# Designing a minibinder against a tail assembly protein

The target was a tail assembly protein, or possibly one domain of it, and the binder was a helical miniprotein of 86 residues.

Target sequence: MTTNSPVVVTMKDIRACKMCSGGTRDFFRRHNMDWSKFLAEGLPEEQFIATGDAMAMQVVNKARERHGR

Starting binder: SRMLIRRARRLIKRAGSDSVVIRILRAFLRLVARGKRRTVKRLIRRAIRSVRRRGMRRVARKFKRIRRMKGEDFMEGLFNLVEELQ

A model of the two together, with the target as the first chain:
Amino acid sequence: MTTNSPVVVTMKDIRACKMCSGGTRDFFRRHNMDWSKFLAEGLPEEQFIATGDAMAMQVVNKARERHGR
Amino acid sequence: SRMLIRRARRLIKRAGSDSVVIRILRAFLRLVARGKRRTVKRLIRRAIRSVRRRGMRRVARKFKRIRRMKGEDFMEGLFNLVEELQ
Repeated sequence: MTTNSPVVVTMKDIRACKMCSGGTRDFFRRHNMDWSKFLAEGLPEEQFIATGDAMAMQVVNKARERHGR
Repeated sequence: SRMLIRRARRLIKRAGSDSVVIRILRAFLRLVARGKRRTVKRLIRRAIRSVRRRGMRRVARKFKRIRRMKGEDFMEGLFNLVEELQ
């Protein structure tokens, strides 16, 4: 059992923020974030935080809630 | 990726339910993320034949549509089918 698992952002968190996939793909392109890896296994929250983007933080907050944080 | 390709091939041989198809699709997603797009395109042809033999004609049509997709749409098509079948 892992008590300090890394927070991983997935498409669930994008959808919880009601963001469209087109805008999300554009965001990933602008920040050189791996869209394919995201869809396959998600990305660590640190990549989203590093963007400095307010919408990215909304998604991180949803992921943290899903991880119980 | 060799182990993941082998797993996908085994799953394709016994594809007869949505749950097995989901497992195939998740393997495909990982392979595409690792740069194995051409391999996945070939495996989809085998998956189409397998699910068609088992009467899963709707799934076969979706695989055919996905196989024709380009760029990021291909990856997204695979992902959307996973969500549809869950």

The site lay on the target's helices, where basic Arg15, Arg25 and Arg29 accompanied hydrophobic Met11, Trp35, Leu39 and Ala40, and polar Ser21 and Ser36. The binder faced it with helices 2 and 5.

Every structure and binding outcome here was computed, not measured. Each variant carried substitutions in the binder and was compared with the current lead, initially the starting sequence.

## 1. F79L and E83N

F79L with E83N yielded a binder predicted to grip far less firmly than the current lead. On helix 5, Phe79 had rested against target Met11 and Leu39, while Glu83 paired with target Arg15. The variant had no reliable pose. Losing an aromatic ring, a negative charge or both could have been responsible.

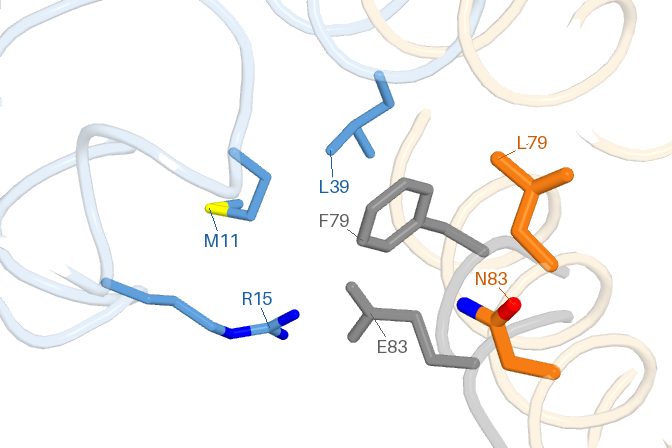
F79L and E83N, overlaid on the earlier pose near target Met11, Arg15 and Leu39, with old side chains gray, new ones orange and target residues blue. Here and below, any dashes link polar atoms that lie close in one sampled model; only those that persist from model to model count as bonds in the text.

## 2. M75T and F79W

The model indicated that M75T with F79W left the interface about as strong, so the lead stayed. Met75 on helix 5 had touched target Ser36, Leu39 and Ala40; the shorter threonine reached only Leu39. Trp79 kept target Met11 and Leu39 and added Arg15, perhaps offsetting that loss.

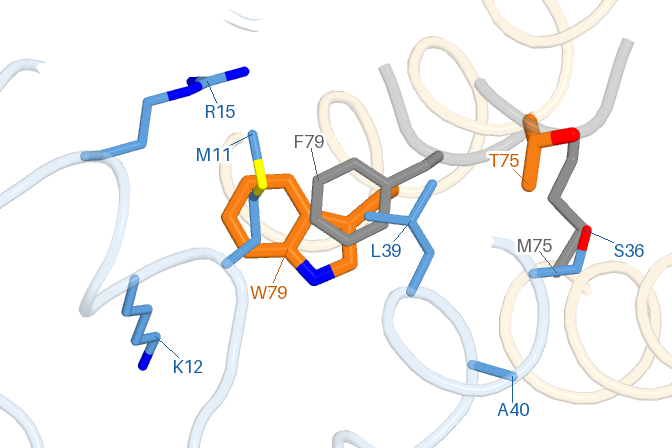
M75T and F79W near target Met11, Arg15, Ser36, Leu39 and Ala40.

## 3. M75K and E76V

M75K with E76V was a large predicted regression, with no dependable placement. Valine could not preserve the salt bridge from Glu76, on helix 5, to target Arg25. Lysine also brought positive charge to a largely nonpolar contact on an already basic site.

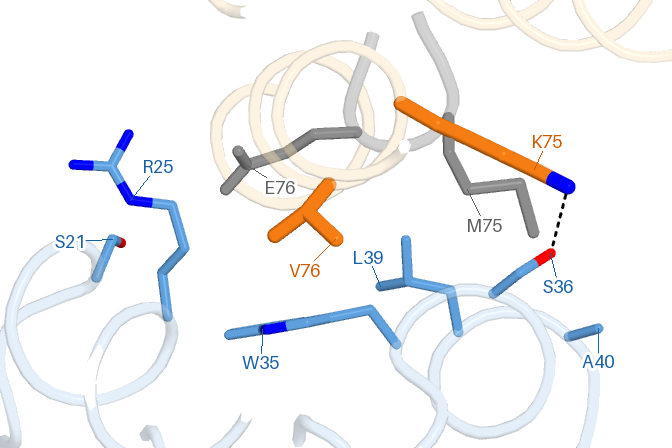
M75K and E76V near target Arg25, Ser36, Leu39 and Ala40.

## 4. L29V and F79L

Next to the current lead, the L29V and F79L variant was predicted to bind much worse. Leu29 on helix 2 had leaned against target Ala40. No convincing complex emerged, possibly because both substitutions shrank hydrophobic contacts. Leucine at 79 had now featured in two losses, though never alone.

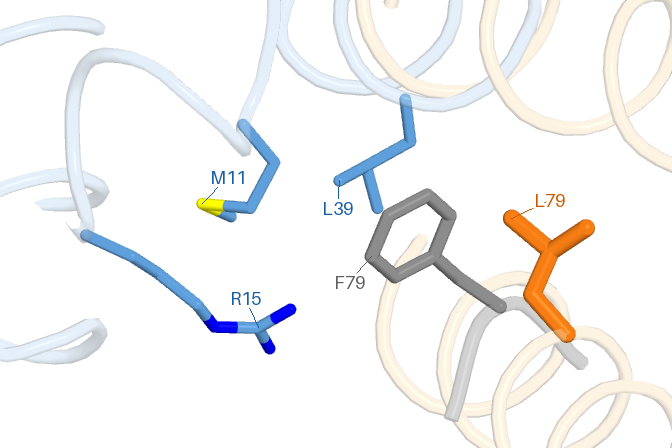
F79L, overlaid on the earlier pose near target Met11, Arg15 and Leu39.

## 5. E76R and F79W

E76R with F79W was strongly unfavorable for predicted binding and left the pose uncertain. Since Trp79 had been tolerated in variant 2, suspicion fell on binder Arg76, which replaced an attraction to target Arg25 with a likely repulsion.

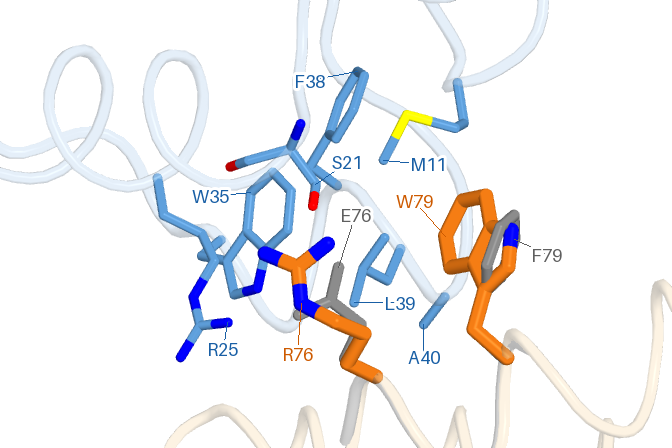
E76R and F79W, overlaid on the earlier pose near target Met11, Arg25 and Leu39.

## 6. R30I and E72L

With R30I and E72L, predicted affinity was higher, and this variant became the lead. Leu72 on helix 5 still lay against target Arg25 and Trp35 but gave up glutamate's salt bridges to target Arg25 and Arg29. Position 30 on helix 2 only grazed target Ala40, before and after. These contacts did not explain the gain, although removing an arginine may have helped against a basic site.

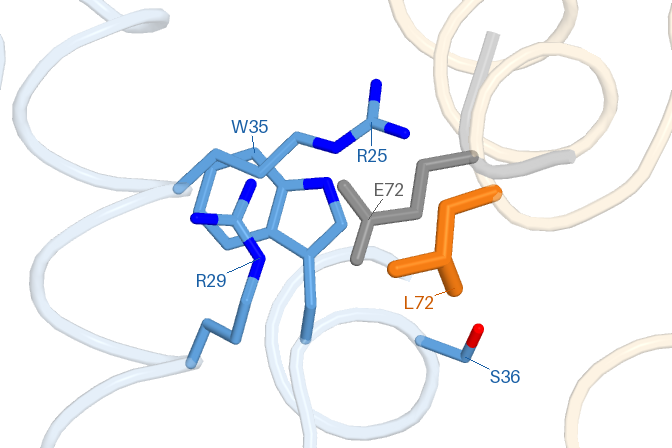
E72L near target Arg25, Arg29 and Trp35.

## 7. F79W and E83R

F79W with E83R produced a binder expected to hold on far more weakly, with no trustworthy pose. The charge reversal was the likelier cause, because it put arginine where Glu83 had paired with target Arg15.

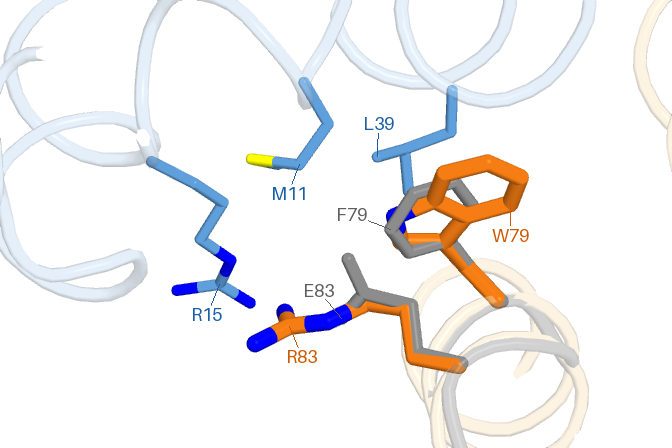
F79W and E83R, overlaid on the earlier pose near target Met11, Arg15 and Leu39.

## 8. L72F and E76W

According to the model, L72F with E76W greatly weakened the interface, and the binder found no clear position. Two bulky rings may have crowded target Arg25 and Trp35, where Leu72 had sat. Tryptophan also removed the acid through which Glu76 had engaged that arginine.

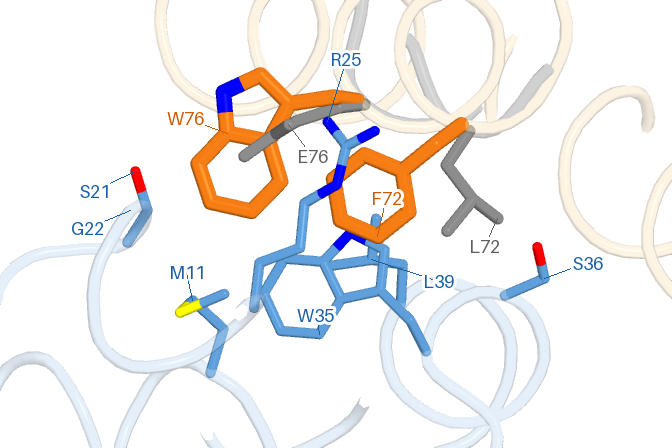
L72F and E76W, overlaid on the earlier pose near target Arg25 and Trp35.

## 9. L72E and M75P

L72E with M75P was a large predicted improvement and became the lead, retaining Ile30. The restored Glu72 regained salt bridges to target Arg25 and Arg29 while still touching Trp35. Pro75 kept only target Ser36 of methionine's partners, and binder Ala33 on helix 2 picked up that serine too.

Proline often suits the start of a helix and may have stiffened this one. Glu72 alone seemed an insufficient explanation, since the starting design also had it.

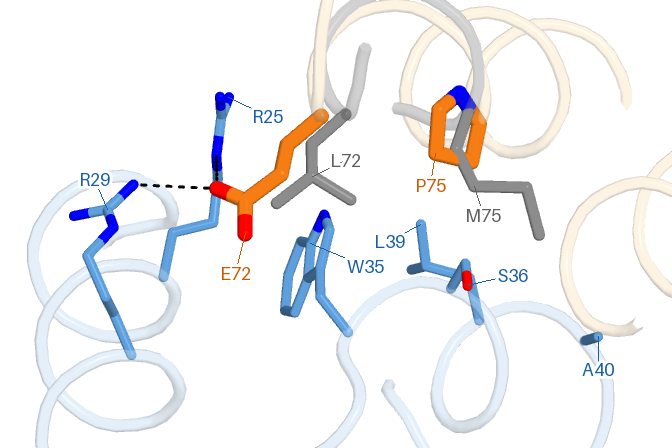
L72E and M75P near target Arg25, Arg29, Trp35 and Ser36.

## 10. P75L and E83L

Against the current lead, P75L with E83L was predicted to bind far worse, without a credible pose. Leucine replaced the compact proline beside target Ser36 and the acid facing target Arg15. Either change could have mattered, but every replacement of Glu83 so far had accompanied a large loss.

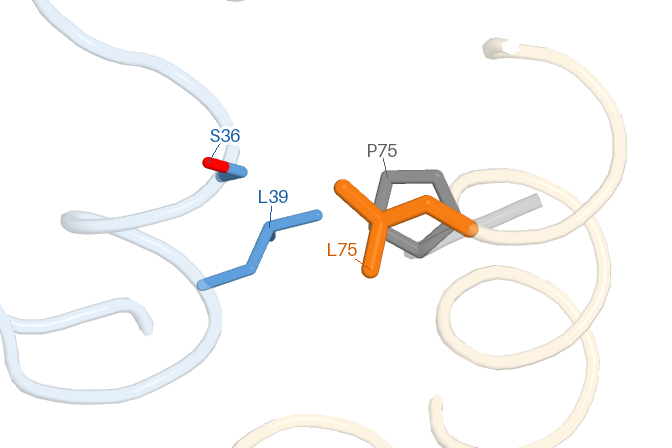
P75L near target Ser36 and Leu39.

## 11. L29E and F79L

L29E with F79L was highly unfavorable in the model, and no reliable complex formed. Glutamate put a charge where leucine had met nonpolar target Ala40, and position 79 again lost its ring beside target Met11 and Leu39. Both plausibly eroded hydrophobic packing.

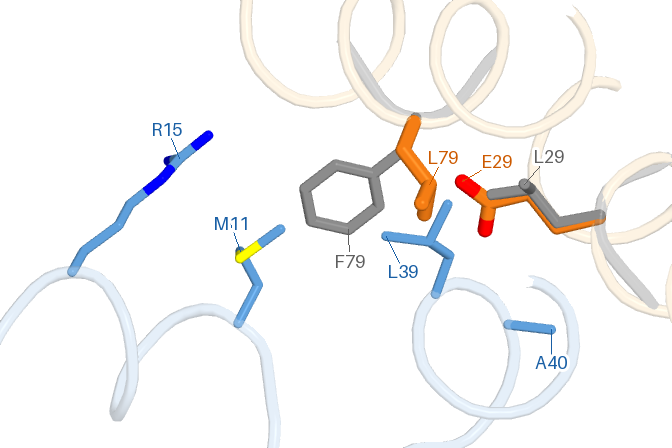
L29E and F79L, overlaid on the earlier pose near target Met11, Leu39 and Ala40.

## 12. T39I and K62A

For T39I with K62A, predicted affinity was similar, and the lead was kept. These binder positions, on helices 3 and 4, made no lasting contact with the target before or after, which probably explained the indifference.

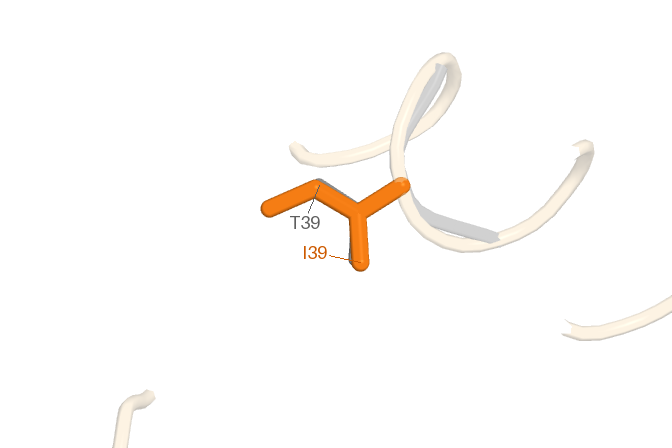
T39I, with no target residue close enough to be drawn.

## 13. A33R and E83L

A33R with E83L gave a binder with a much looser predicted grip and an unresolved pose. Ala33 had nestled against target Ser36 and Lys37, where a long, positive arginine might have been crowded or repelled. However, losing Glu83's bridge to target Arg15 could also have accounted for the result.

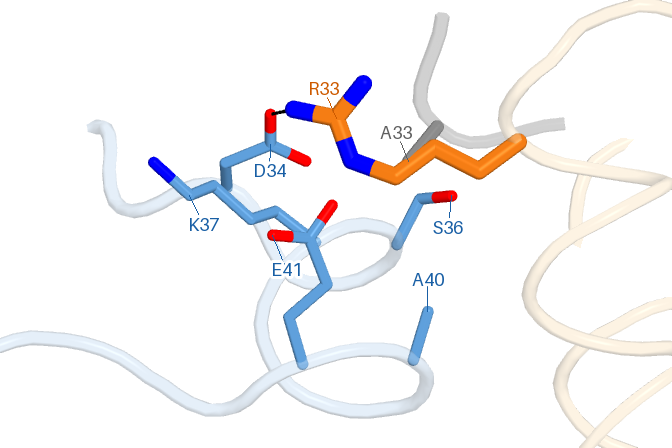
A33R near target Ser36, Lys37 and Ala40.

## 14. K36Q and F79Y

The model indicated that K36Q with F79Y strengthened the interface, and both were carried forward. Tyr79 preserved the aromatic contact with target Met11 and Leu39, while binder loop position 36 had no steady target contact as either residue.

Elsewhere, Glu72 gained a backbone hydrogen bond to target Trp35, and Pro75 reached target Leu39. The binder seemed to sit more snugly, though neither substitution could be credited alone.

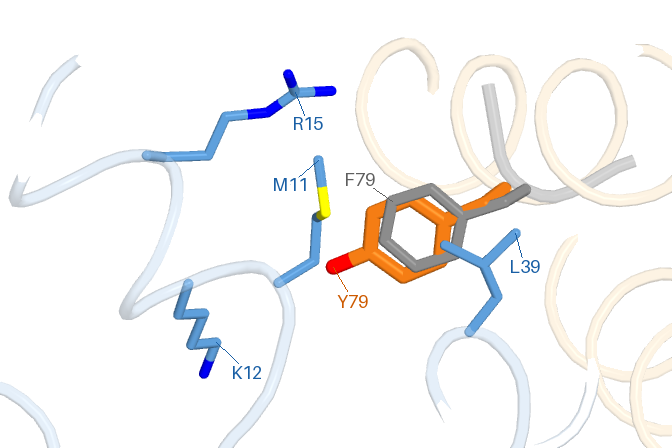
F79Y near target Met11, Arg15 and Leu39.

## 15. D73I and E83R

D73I with E83R marked a steep predicted regression, with no well-defined placement. Asp73 on helix 5 had bridged to target Arg25, and Glu83 to target Arg15. Removing both acids and adding a positive charge probably undermined the charge pairing at both ends of the helix.

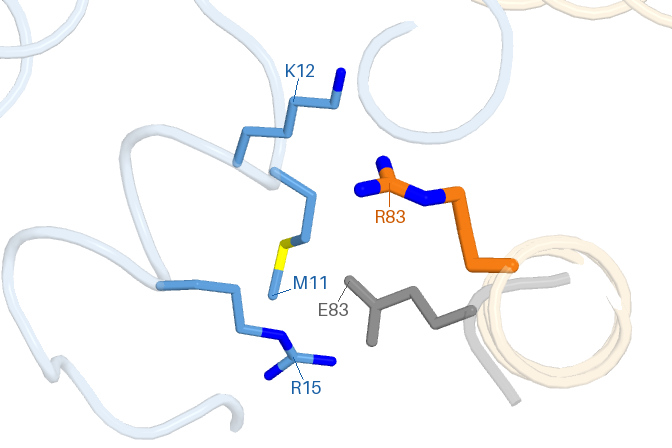
E83R, overlaid on the earlier pose near target Met11, Lys12 and Arg15.

## 16. L29I and E83N

Compared with the current lead, L29I with E83N was expected to bind much worse. Ile29 touched target Leu39 as well as Ala40, but Asn83 only brushed target Arg15. The Glu72 backbone hydrogen bond and Pro75's contact with target Leu39 also disappeared. The added packing apparently could not compensate for these losses.

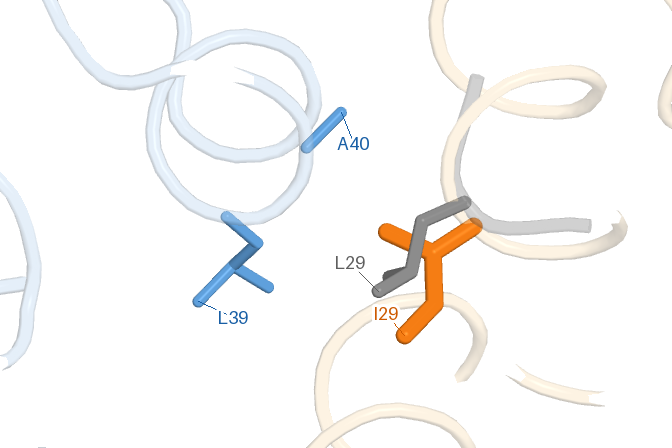
L29I near target Leu39 and Ala40.

## 17. I30Y and N80W

I30Y with N80W was unfavorable for predicted binding. Tyr30 pressed against target Ala40 and Glu41, where isoleucine had made only glancing contact with Ala40. On helix 5, Trp80 traded asparagine's hydrogen bond to target Arg15 for packing, and Glu72 lost its backbone bond to target Trp35. Those hydrogen bonds may have been worth more than the added bulk.

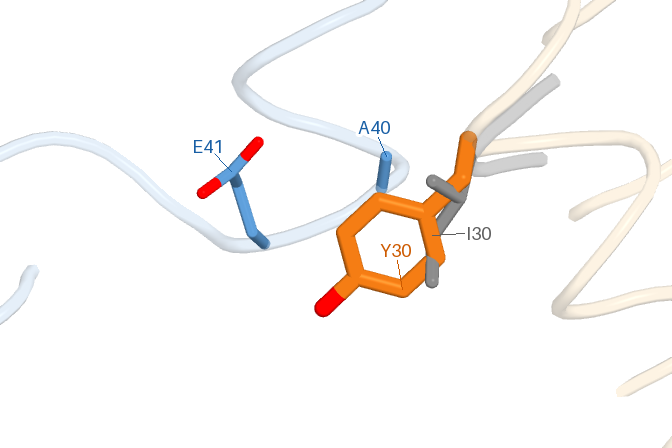
I30Y near target Ala40 and Glu41.

## The resulting design

Variant 14 was the best overall, carrying R30I, K36Q, M75P and F79Y. It had a confidently modelled interface and was predicted to bind far better than the start.

Final binder: SRMLIRRARRLIKRAGSDSVVIRILRAFLILVARGQRRTVKRLIRRAIRSVRRRGMRRVARKFKRIRRMKGEDFPEGLYNLVEELQ

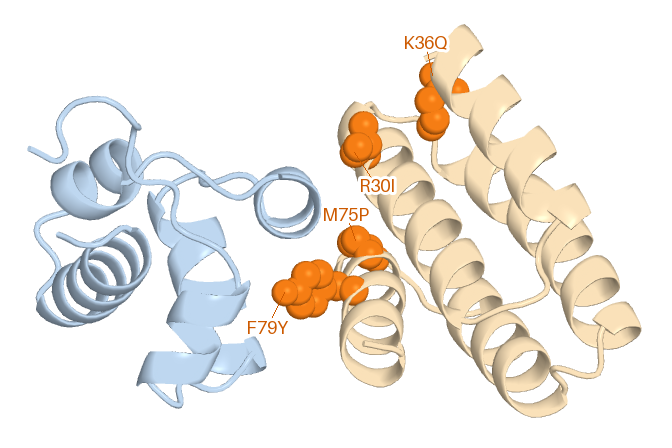
The final complex, with the target pale blue, the binder pale orange and side chains that differ from the start as orange spheres.

## What the target wanted from a binder

The predictions favored an acidic face on helix 5. Binder Glu72 paired with target Arg25 and Arg29, Asp73 and Glu76 with Arg25, and Glu83 with Arg15. Glu76 also hydrogen-bonded to target Ser21, and Asn80 to target Arg15. Every variant replacing Glu76 or Glu83 fared far worse, although each carried a second substitution. Position 72 was more forgiving and accepted leucine.

For packing, the predictions favored an aromatic ring at binder position 79 against target Met11 and Leu39, with tyrosine in the best design. That design also placed compact Pro75 against target Leu39, Leu29 against target Ala40 and small Ala33 against target Ser36.

The modelled results argued against positive charges facing the target's arginines, leucine at 79, and bulky rings in place of the polar contacts at 76 and 80.